# Design review: a nanobody against a bacterial phosphoesterase

Target, a bacterial phosphoesterase: MKKIVLLSDTHGLLREEVRALLAEADAVVHAGDFDTPEVADALRACAQPHLVRGNNDGAWAEDLPRTLAFTLEGVRFFLAHNRRDVPRGLNGVDVVVCGHSHKYAAEDRDGVLWLNPGGCGRRRFGLALTLCLMEVDAGRYRVEKIFLPREG

Starting nanobody, numbered sequentially along the chain: EVQLVESGGGVVQPGGSLRLSCAASGFPLSRYNMYWYRQAAGIERELIASINPVGATEYVDSVKGRFTISRDNSENTMYLQMNSLRAEDTGLYYCAKPGPPKEYLSVSTEPYLYWGQGTLVTVSS

Predicted complex (target, then binder):
Amino acid sequence: MKKIVLLSDTHGLLREEVRALLAEADAVVHAGDFDTPEVADALRACAQPHLVRGNNDGAWAEDLPRTLAFTLEGVRFFLAHNRRDVPRGLNGVDVVVCGHSHKYAAEDRDGVLWLNPGGCGRRRFGLALTLCLMEVDAGRYRVEKIFLPREG
Amino acid sequence: EVQLVESGGGVVQPGGSLRLSCAASGFPLSRYNMYWYRQAAGIERELIASINPVGATEYVDSVKGRFTISRDNSENTMYLQMNSLRAEDTGLYYCAKPGPPKEYLSVSTEPYLYWGQGTLVTVSS
């Protein structure tokens, strides 16, 4: 069993409570828009990082892919910043993780979880700050929305 | 083995206070969303308060400002401080932890929760 931190749209700010969660994670998934090399480097230093480039990530992010497929504990992921970059007819995937909108979403579409962890960095668009914790084991998973304190 | 043991319930007059405890074992309480539910006679369990791993809390409107959820990570224990108790607060109070992973239908709204045995709170004059 692995405990995964899923986050997105940090926009140059990695809050201390988020750093504490990341330090205890078995793997991390970031759906893009780090906005700075410093945030991206902090994520690269985490256990088992799975990172994609967002639309605000400049030339310094050229080594980050636009999409990424990976498997953790038998659960098959597809990661992209914008849902428009997810191929139609995607096969062999259990969870699709996207960001971009800053809006938490979790939807079952034909047995595939479509998950947006929301934004957890700089407050944007008046939206709540969120990320996800996920447990994965033997092809099974459970996801929990984590909201951050309202101030900041 | 996951275990949750509630305590601190009792009989109290309207306007009184009680502090409920939820002693957890088999997992680190601080790493999970943790919940308090209550159940009045003849109705379904109602989520009333939650605390998440970063310490952020939420409350249902009927208890907001009167109840406070907290935790002590060194004791692996969650608390519910209940002030200004009313007759409608009478019920069986449960703490809950998210259940084990299930197949990729994880967006189900049905709870896979571990529950304690409950502690009875009676508010009567």
């Amino acid at each position: 069993m692995k405990k995964i931190v899923l986050l997105s749209d940090t926009h140059g700010l990695l809050r201390e409570e988020v750093r504490a969660l990341l330090a205890e994670a078995d793997a991390v998934v970031h759906a893009g828009d780090f906005d700075t090399p410093e945030v991206a480097d902090a994520l690269r230093a985490c256990a088992q990082p799975h990172l994609v480039r967002g639309n605000n990530d400049g030339a310094w992010a050229e080594d980050l892919p636009r999409t990424l497929a990976f498997t953790l504990e038998g659960v098959r992921f597809f990661l992209a910043h914008n849902r428009r970059d997810v191929p139609r007819g995607l096969n062999g995937v259990d969870v699709v993780v996207c960001g971009h909108s800053h809006k938490y979403a979790a939807e079952d579409r034909d047995g595939v979880l479509w998950l947006n962890p929301g934004g957890c960095g700089r407050r944007r668009f008046g939206l709540a700050l969120t990320l996800c914790l996920m447990e994965v084991d033997a092809g099974r998973y459970r996801v929990e929305k984590i909201f951050l304190p309202r101030e900041g | 083995e996951v275990q949750l043991v509630e305590s601190g319930g009792g009989v109290v007059q309207p306007g009184g206070s009680l502090r409920l405890s939820c002693a957890a074992s088999g997992f680190p309480l601080s790493r999970y969303n943790m919940y308090w539910y209550r159940q009045a006679a003849g109705i379904e369990r109602e989520l009333i308060a939650s605390i998440n791993p970063v310490g952020a809390t939420e409350y249902v409107d009927s208890v907001k400002g009167r109840f406070t959820i907290s935790r002590d990570n060194s004791e692996n224990t969650m608390y519910l401080q209940m002030n200004s108790l009313r007759a409608e607060d009478t019920g069986l109070y449960y703490c809950a932890k998210p259940g084990p992973p299930k197949e990729y239908l994880s967006v189900s709204t049905e709870p896979y929760l571990y529950w304690g045995q409950g502690t009875l709170v009676t508010v009567s004059s």

All structures and binding effects here were computed, and none was tested experimentally.

## The CDR1 edge and the CDR3 prolines

The R31V substitution replaced a CDR1 arginine that formed a salt bridge with target E24 and hydrogen-bonded to its backbone. The arginine's own backbone bonded to target K3, whose like charge lay close by. Predicted binding trailed that of the starting design, and the variant could not be placed reliably on the target. Losing the bonds to E24 probably outweighed any relief from repulsion by K3.

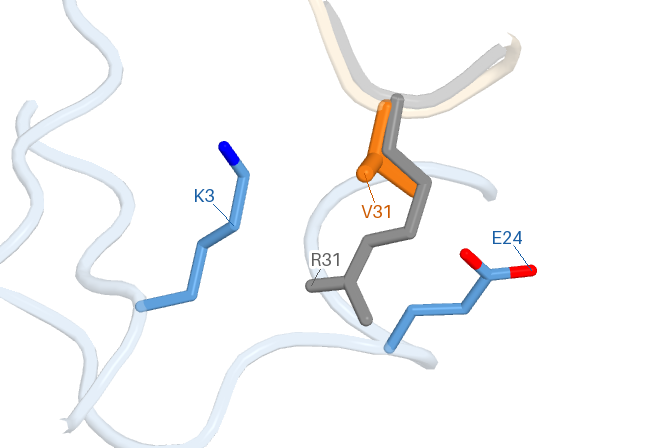
R31V beside target K3 and E24, with the old side chain in gray, the new one in orange and target residues in blue. Only one of the repeated predictions is pictured each time, with dashes for its possible hydrogen bonds; the discussion ignores those that don't recur across predictions.

In CDR3, P100N exchanged a proline that only grazed target R142. Modeled affinity fell, and no dependable binding geometry emerged. Since the proline made so little contact, its value may have lain in restricting the shape of the loop.

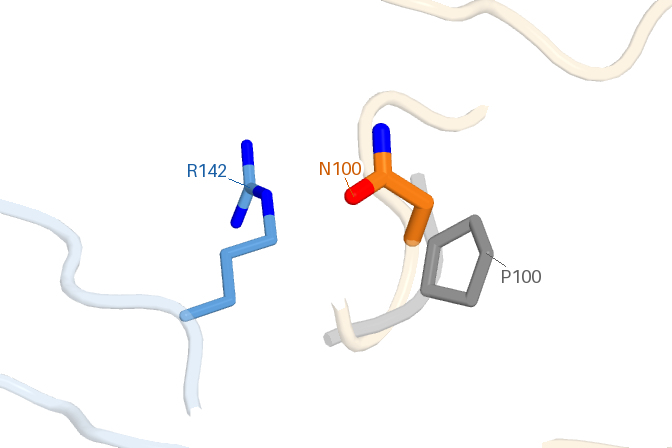
P100N beside target R142.

Next door, P101V replaced a proline that rested against target E135, R140 and Y141. This substitution tended to worsen computed binding, so the starting design was kept. The new contacts were uncertain, but valine, which branches right beside the backbone, may have fitted poorly while adding little reach.

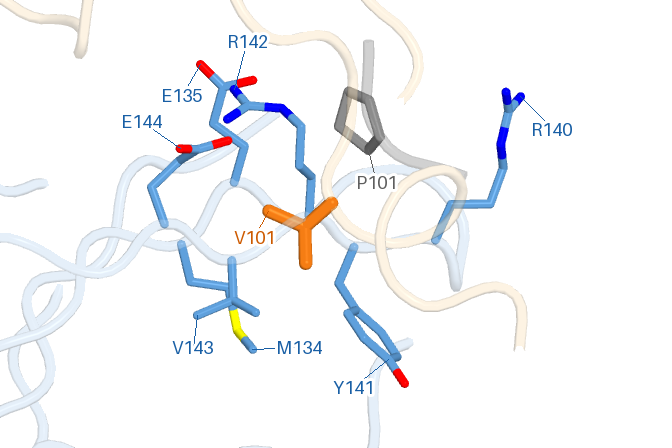
P101V laid onto the earlier design's pose, near target E135, R140, Y141 and R142.

## The CDR2 hydrophobic patch and the CDR3 backbone

V54M lengthened a CDR2 side chain lodged against target helix residues E17 and L21 and loop residue L148. The variant was predicted to bind less well than the starting design, and its position on the target was unresolved. A space suited to compact valine may have been too shallow for methionine.

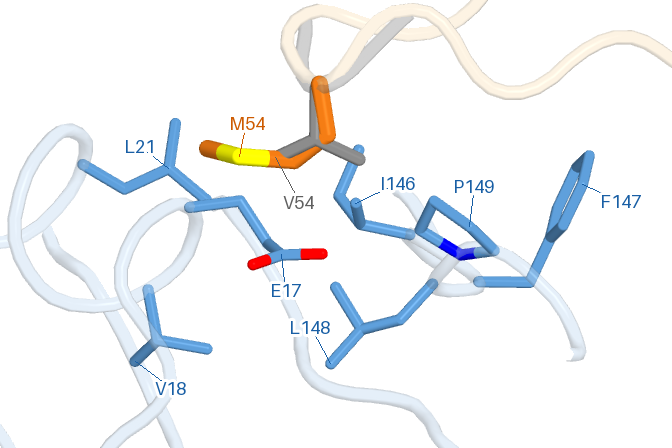
V54M laid onto the earlier design's pose, near target E17, L21, I146 and L148.

L105P put proline in place of a CDR3 leucine that lightly brushed target D108 and Y141. Expected affinity improved, and this variant became the best design so far. The proline made only slight contact with Y141, so contacts did not explain the gain. Its ring may have steadied the loop in a shape suited to binding.

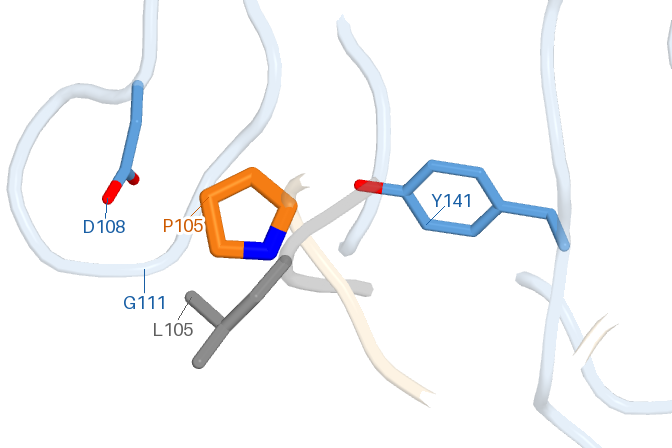
L105P beside target D108, G111 and Y141.

With L105P carried forward, G99L added a side chain to a CDR3 glycine whose backbone hydrogen-bonded to target R142. The substitution greatly worsened predicted binding and left no credible model of the complex. Leucine may have crowded R142 or disfavored a backbone conformation that glycine adopts easily.

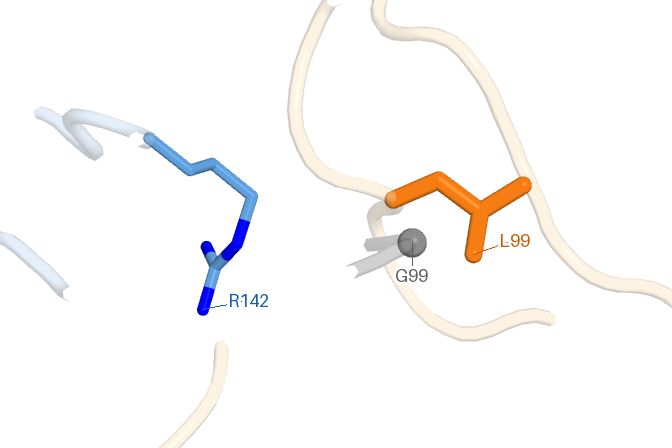
G99L beside target R142.

K102D reversed the charge of a CDR3 residue whose backbone, in the best design so far, hydrogen-bonded to target R140. Computed binding fell short of that design's. The aspartate lacked the hydrogen bond and only skimmed target R140 and Y141. Although an acid near arginine might seem attractive, no salt bridge formed, and the loop had probably shifted.

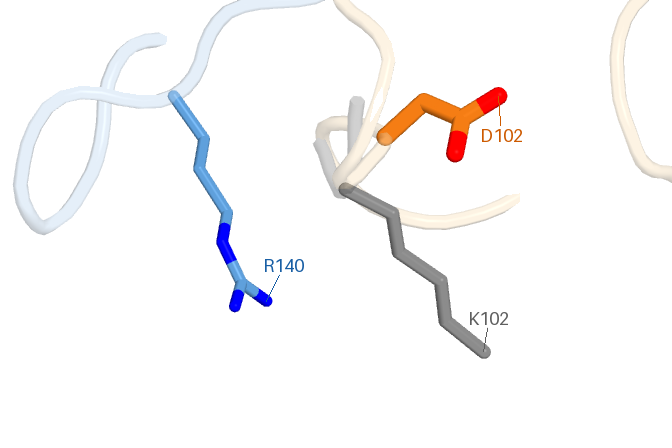
K102D beside target R140.

V54M was then tried in the presence of P105, again replacing the valine that met target E17, L21 and L148. Modeled affinity dropped far below that of the best design so far, with no reliable placement. The change in CDR3 had apparently done nothing to make room for a longer side chain in CDR2.

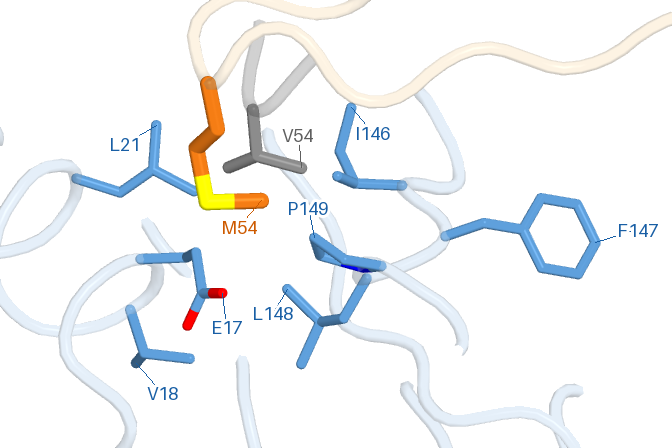
V54M among target E17, V18, L21 and I146 through P149.

Beside that valine, P53G removed a ring that lay against target L133 and I146. This sharply weakened predicted binding, and the bound arrangement became uncertain. Glycine probably both gave up the hydrophobic contact and loosened the CDR2 turn.

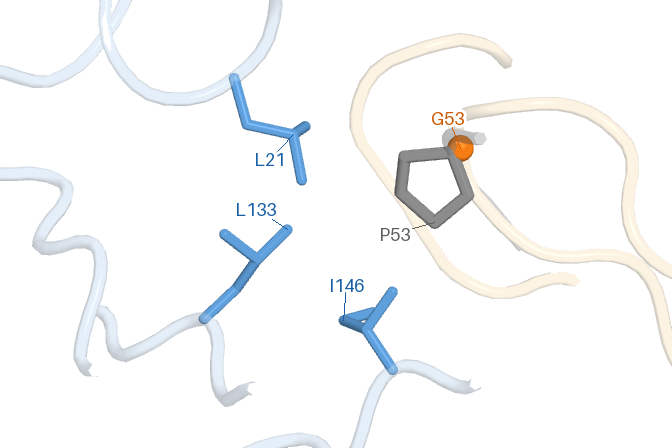
P53G laid onto the earlier design's pose, near target L21, L133 and I146.

## The target strands from E135 to F147

Still on the L105P background, P101L replaced the CDR3 proline that contacted target E135, R140 and Y141. Predicted binding far surpassed that of the best design so far, and the substitution was kept.

Leucine retained those partners and also reached target D137 and R142. Elsewhere, binder Y32 settled against target E135 and binder V54 against target I146, although binder K97 came near the like charge of R142. Leucine extends farther than valine and branches farther from the backbone, which may explain their opposite outcomes here. It could plausibly cover the tyrosine and the nonpolar stems of the surrounding charged residues.

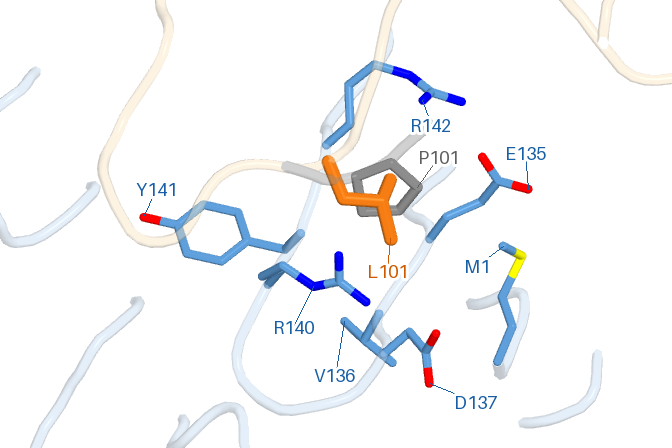
P101L among target E135, V136, D137, R140, Y141 and R142.

On the design carrying L101 and P105, E58F replaced a CDR2 glutamate that leaned on target F147. Computed affinity was greatly reduced. No trustworthy complex was obtained, so nothing supported stacking between the two rings. The rigid, bulky side chain may have fitted badly where flexible glutamate could touch F147 and keep its charge in water.

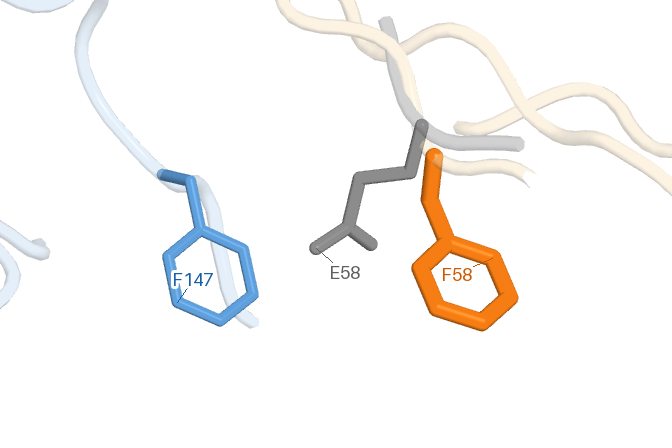
E58F beside target F147.

G99Q placed a polar side chain on the CDR3 glycine whose backbone bonded to target R142. It made modeled binding much worse, and the nanobody had no well-defined position. With both leucine and glutamine faring badly, the likelier problem was bulk or backbone geometry rather than polarity.

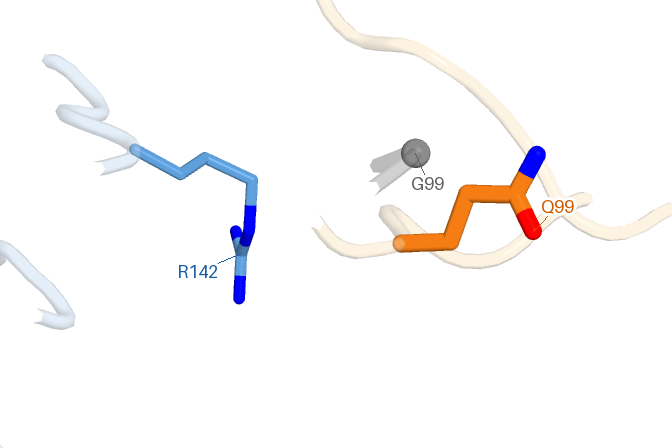
G99Q beside target R142.

P98K replaced the preceding proline, which sat against target R142 and E144. Expected binding lagged far behind that of the best design so far, and the lysine's contacts could not be established. Any attraction to E144 may have been outweighed by repulsion from R142 and the loss of proline's rigidity.

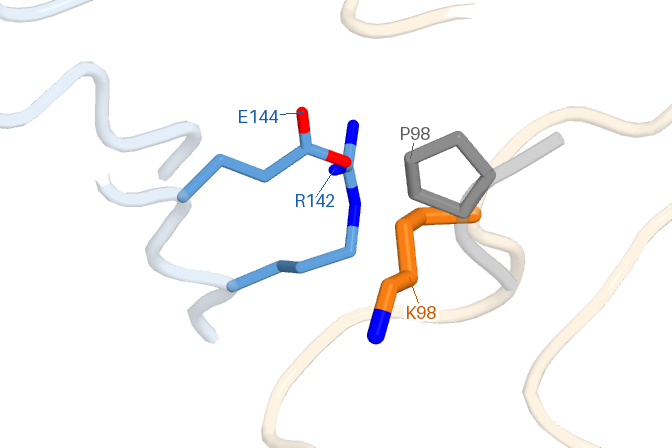
P98K beside target R142 and E144.

E103N shortened and neutralized a CDR3 glutamate that lay along target R140. Predicted affinity improved, making this variant the best design so far. Asparagine made only glancing contact with target G139, R140 and Y141, while binder L101 gained contact with target V136. The benefit may therefore have been indirect, with the smaller residue letting the leucine seat more fully.

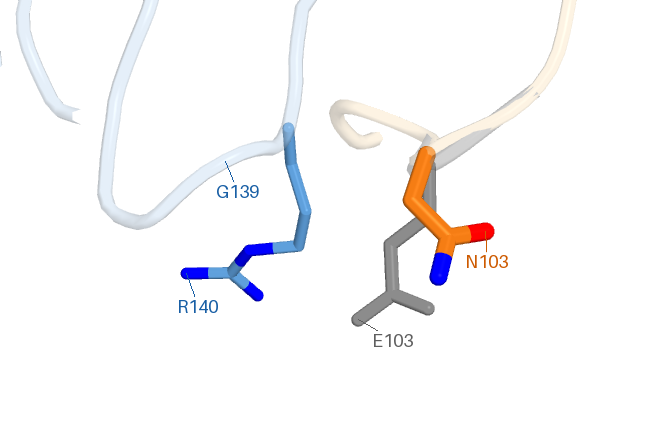
E103N beside target G139 and R140.

With N103 retained, N33D introduced a charge at a CDR1 asparagine that hydrogen-bonded to target E144 and the backbone of target K145. The substitution tended to worsen computed binding and was dropped. The nanobody adopted a different pose, in which the aspartate formed a salt bridge with K145 and touched target F147. Aspartate lacks the amide's hydrogen-bond donor and would repel E144, which probably drove the rearrangement.

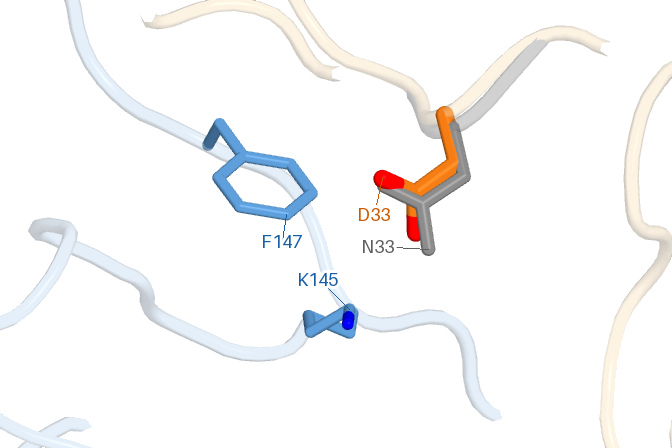
N33D with the old binder laid onto the new pose, beside target K145 and F147.

## The whole interface

The best design overall combined P101L, E103N and L105P, and was predicted to bind far better than the starting design, with a confidently modeled interface.

Its sequence: EVQLVESGGGVVQPGGSLRLSCAASGFPLSRYNMYWYRQAAGIERELIASINPVGATEYVDSVKGRFTISRDNSENTMYLQMNSLRAEDTGLYYCAKPGPLKNYPSVSTEPYLYWGQGTLVTVSS

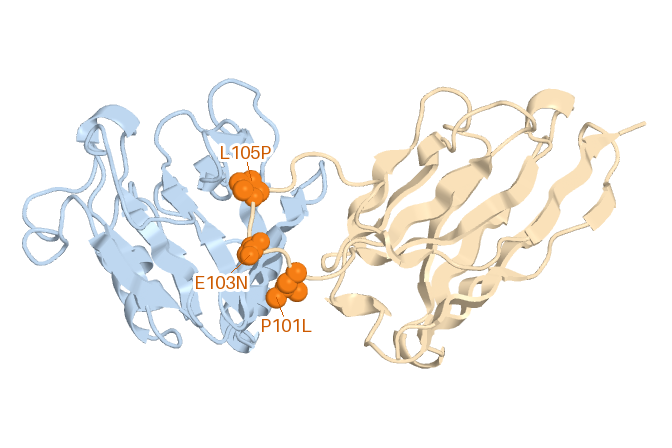
The final complex, with the target in pale blue, the nanobody in pale orange and the side chains that differ from the start as orange spheres.

In CDR3, the predictions favored leucine at 101, spanning target E135 to D137 and R140 to R142, where it gave the largest gain. They also favored a small neutral amide at 103, glycine at 99, and prolines at 98, 100 and 105. In the final model, binder P105 nestled against target D108, G111, V112 and L113, and binder K102 paired backbone to backbone with target Y141.

In CDR2, the preferred residues were the compact, nonpolar P53 and V54, which covered target L21, L133, I146 and L148. In CDR1, the models favored a neutral hydrogen-bond donor at 33 facing target E144, which also bonded to the unvaried binder Y35. Arginine was preferred to valine at 31, although its salt bridge with target E24 was absent from the final model.

The predictions argued against bulk at binder position 99, methionine at 54, phenylalanine at 58, valine at 101 and aspartate at 33 or 102, and against giving up the prolines at 53, 98 and 100.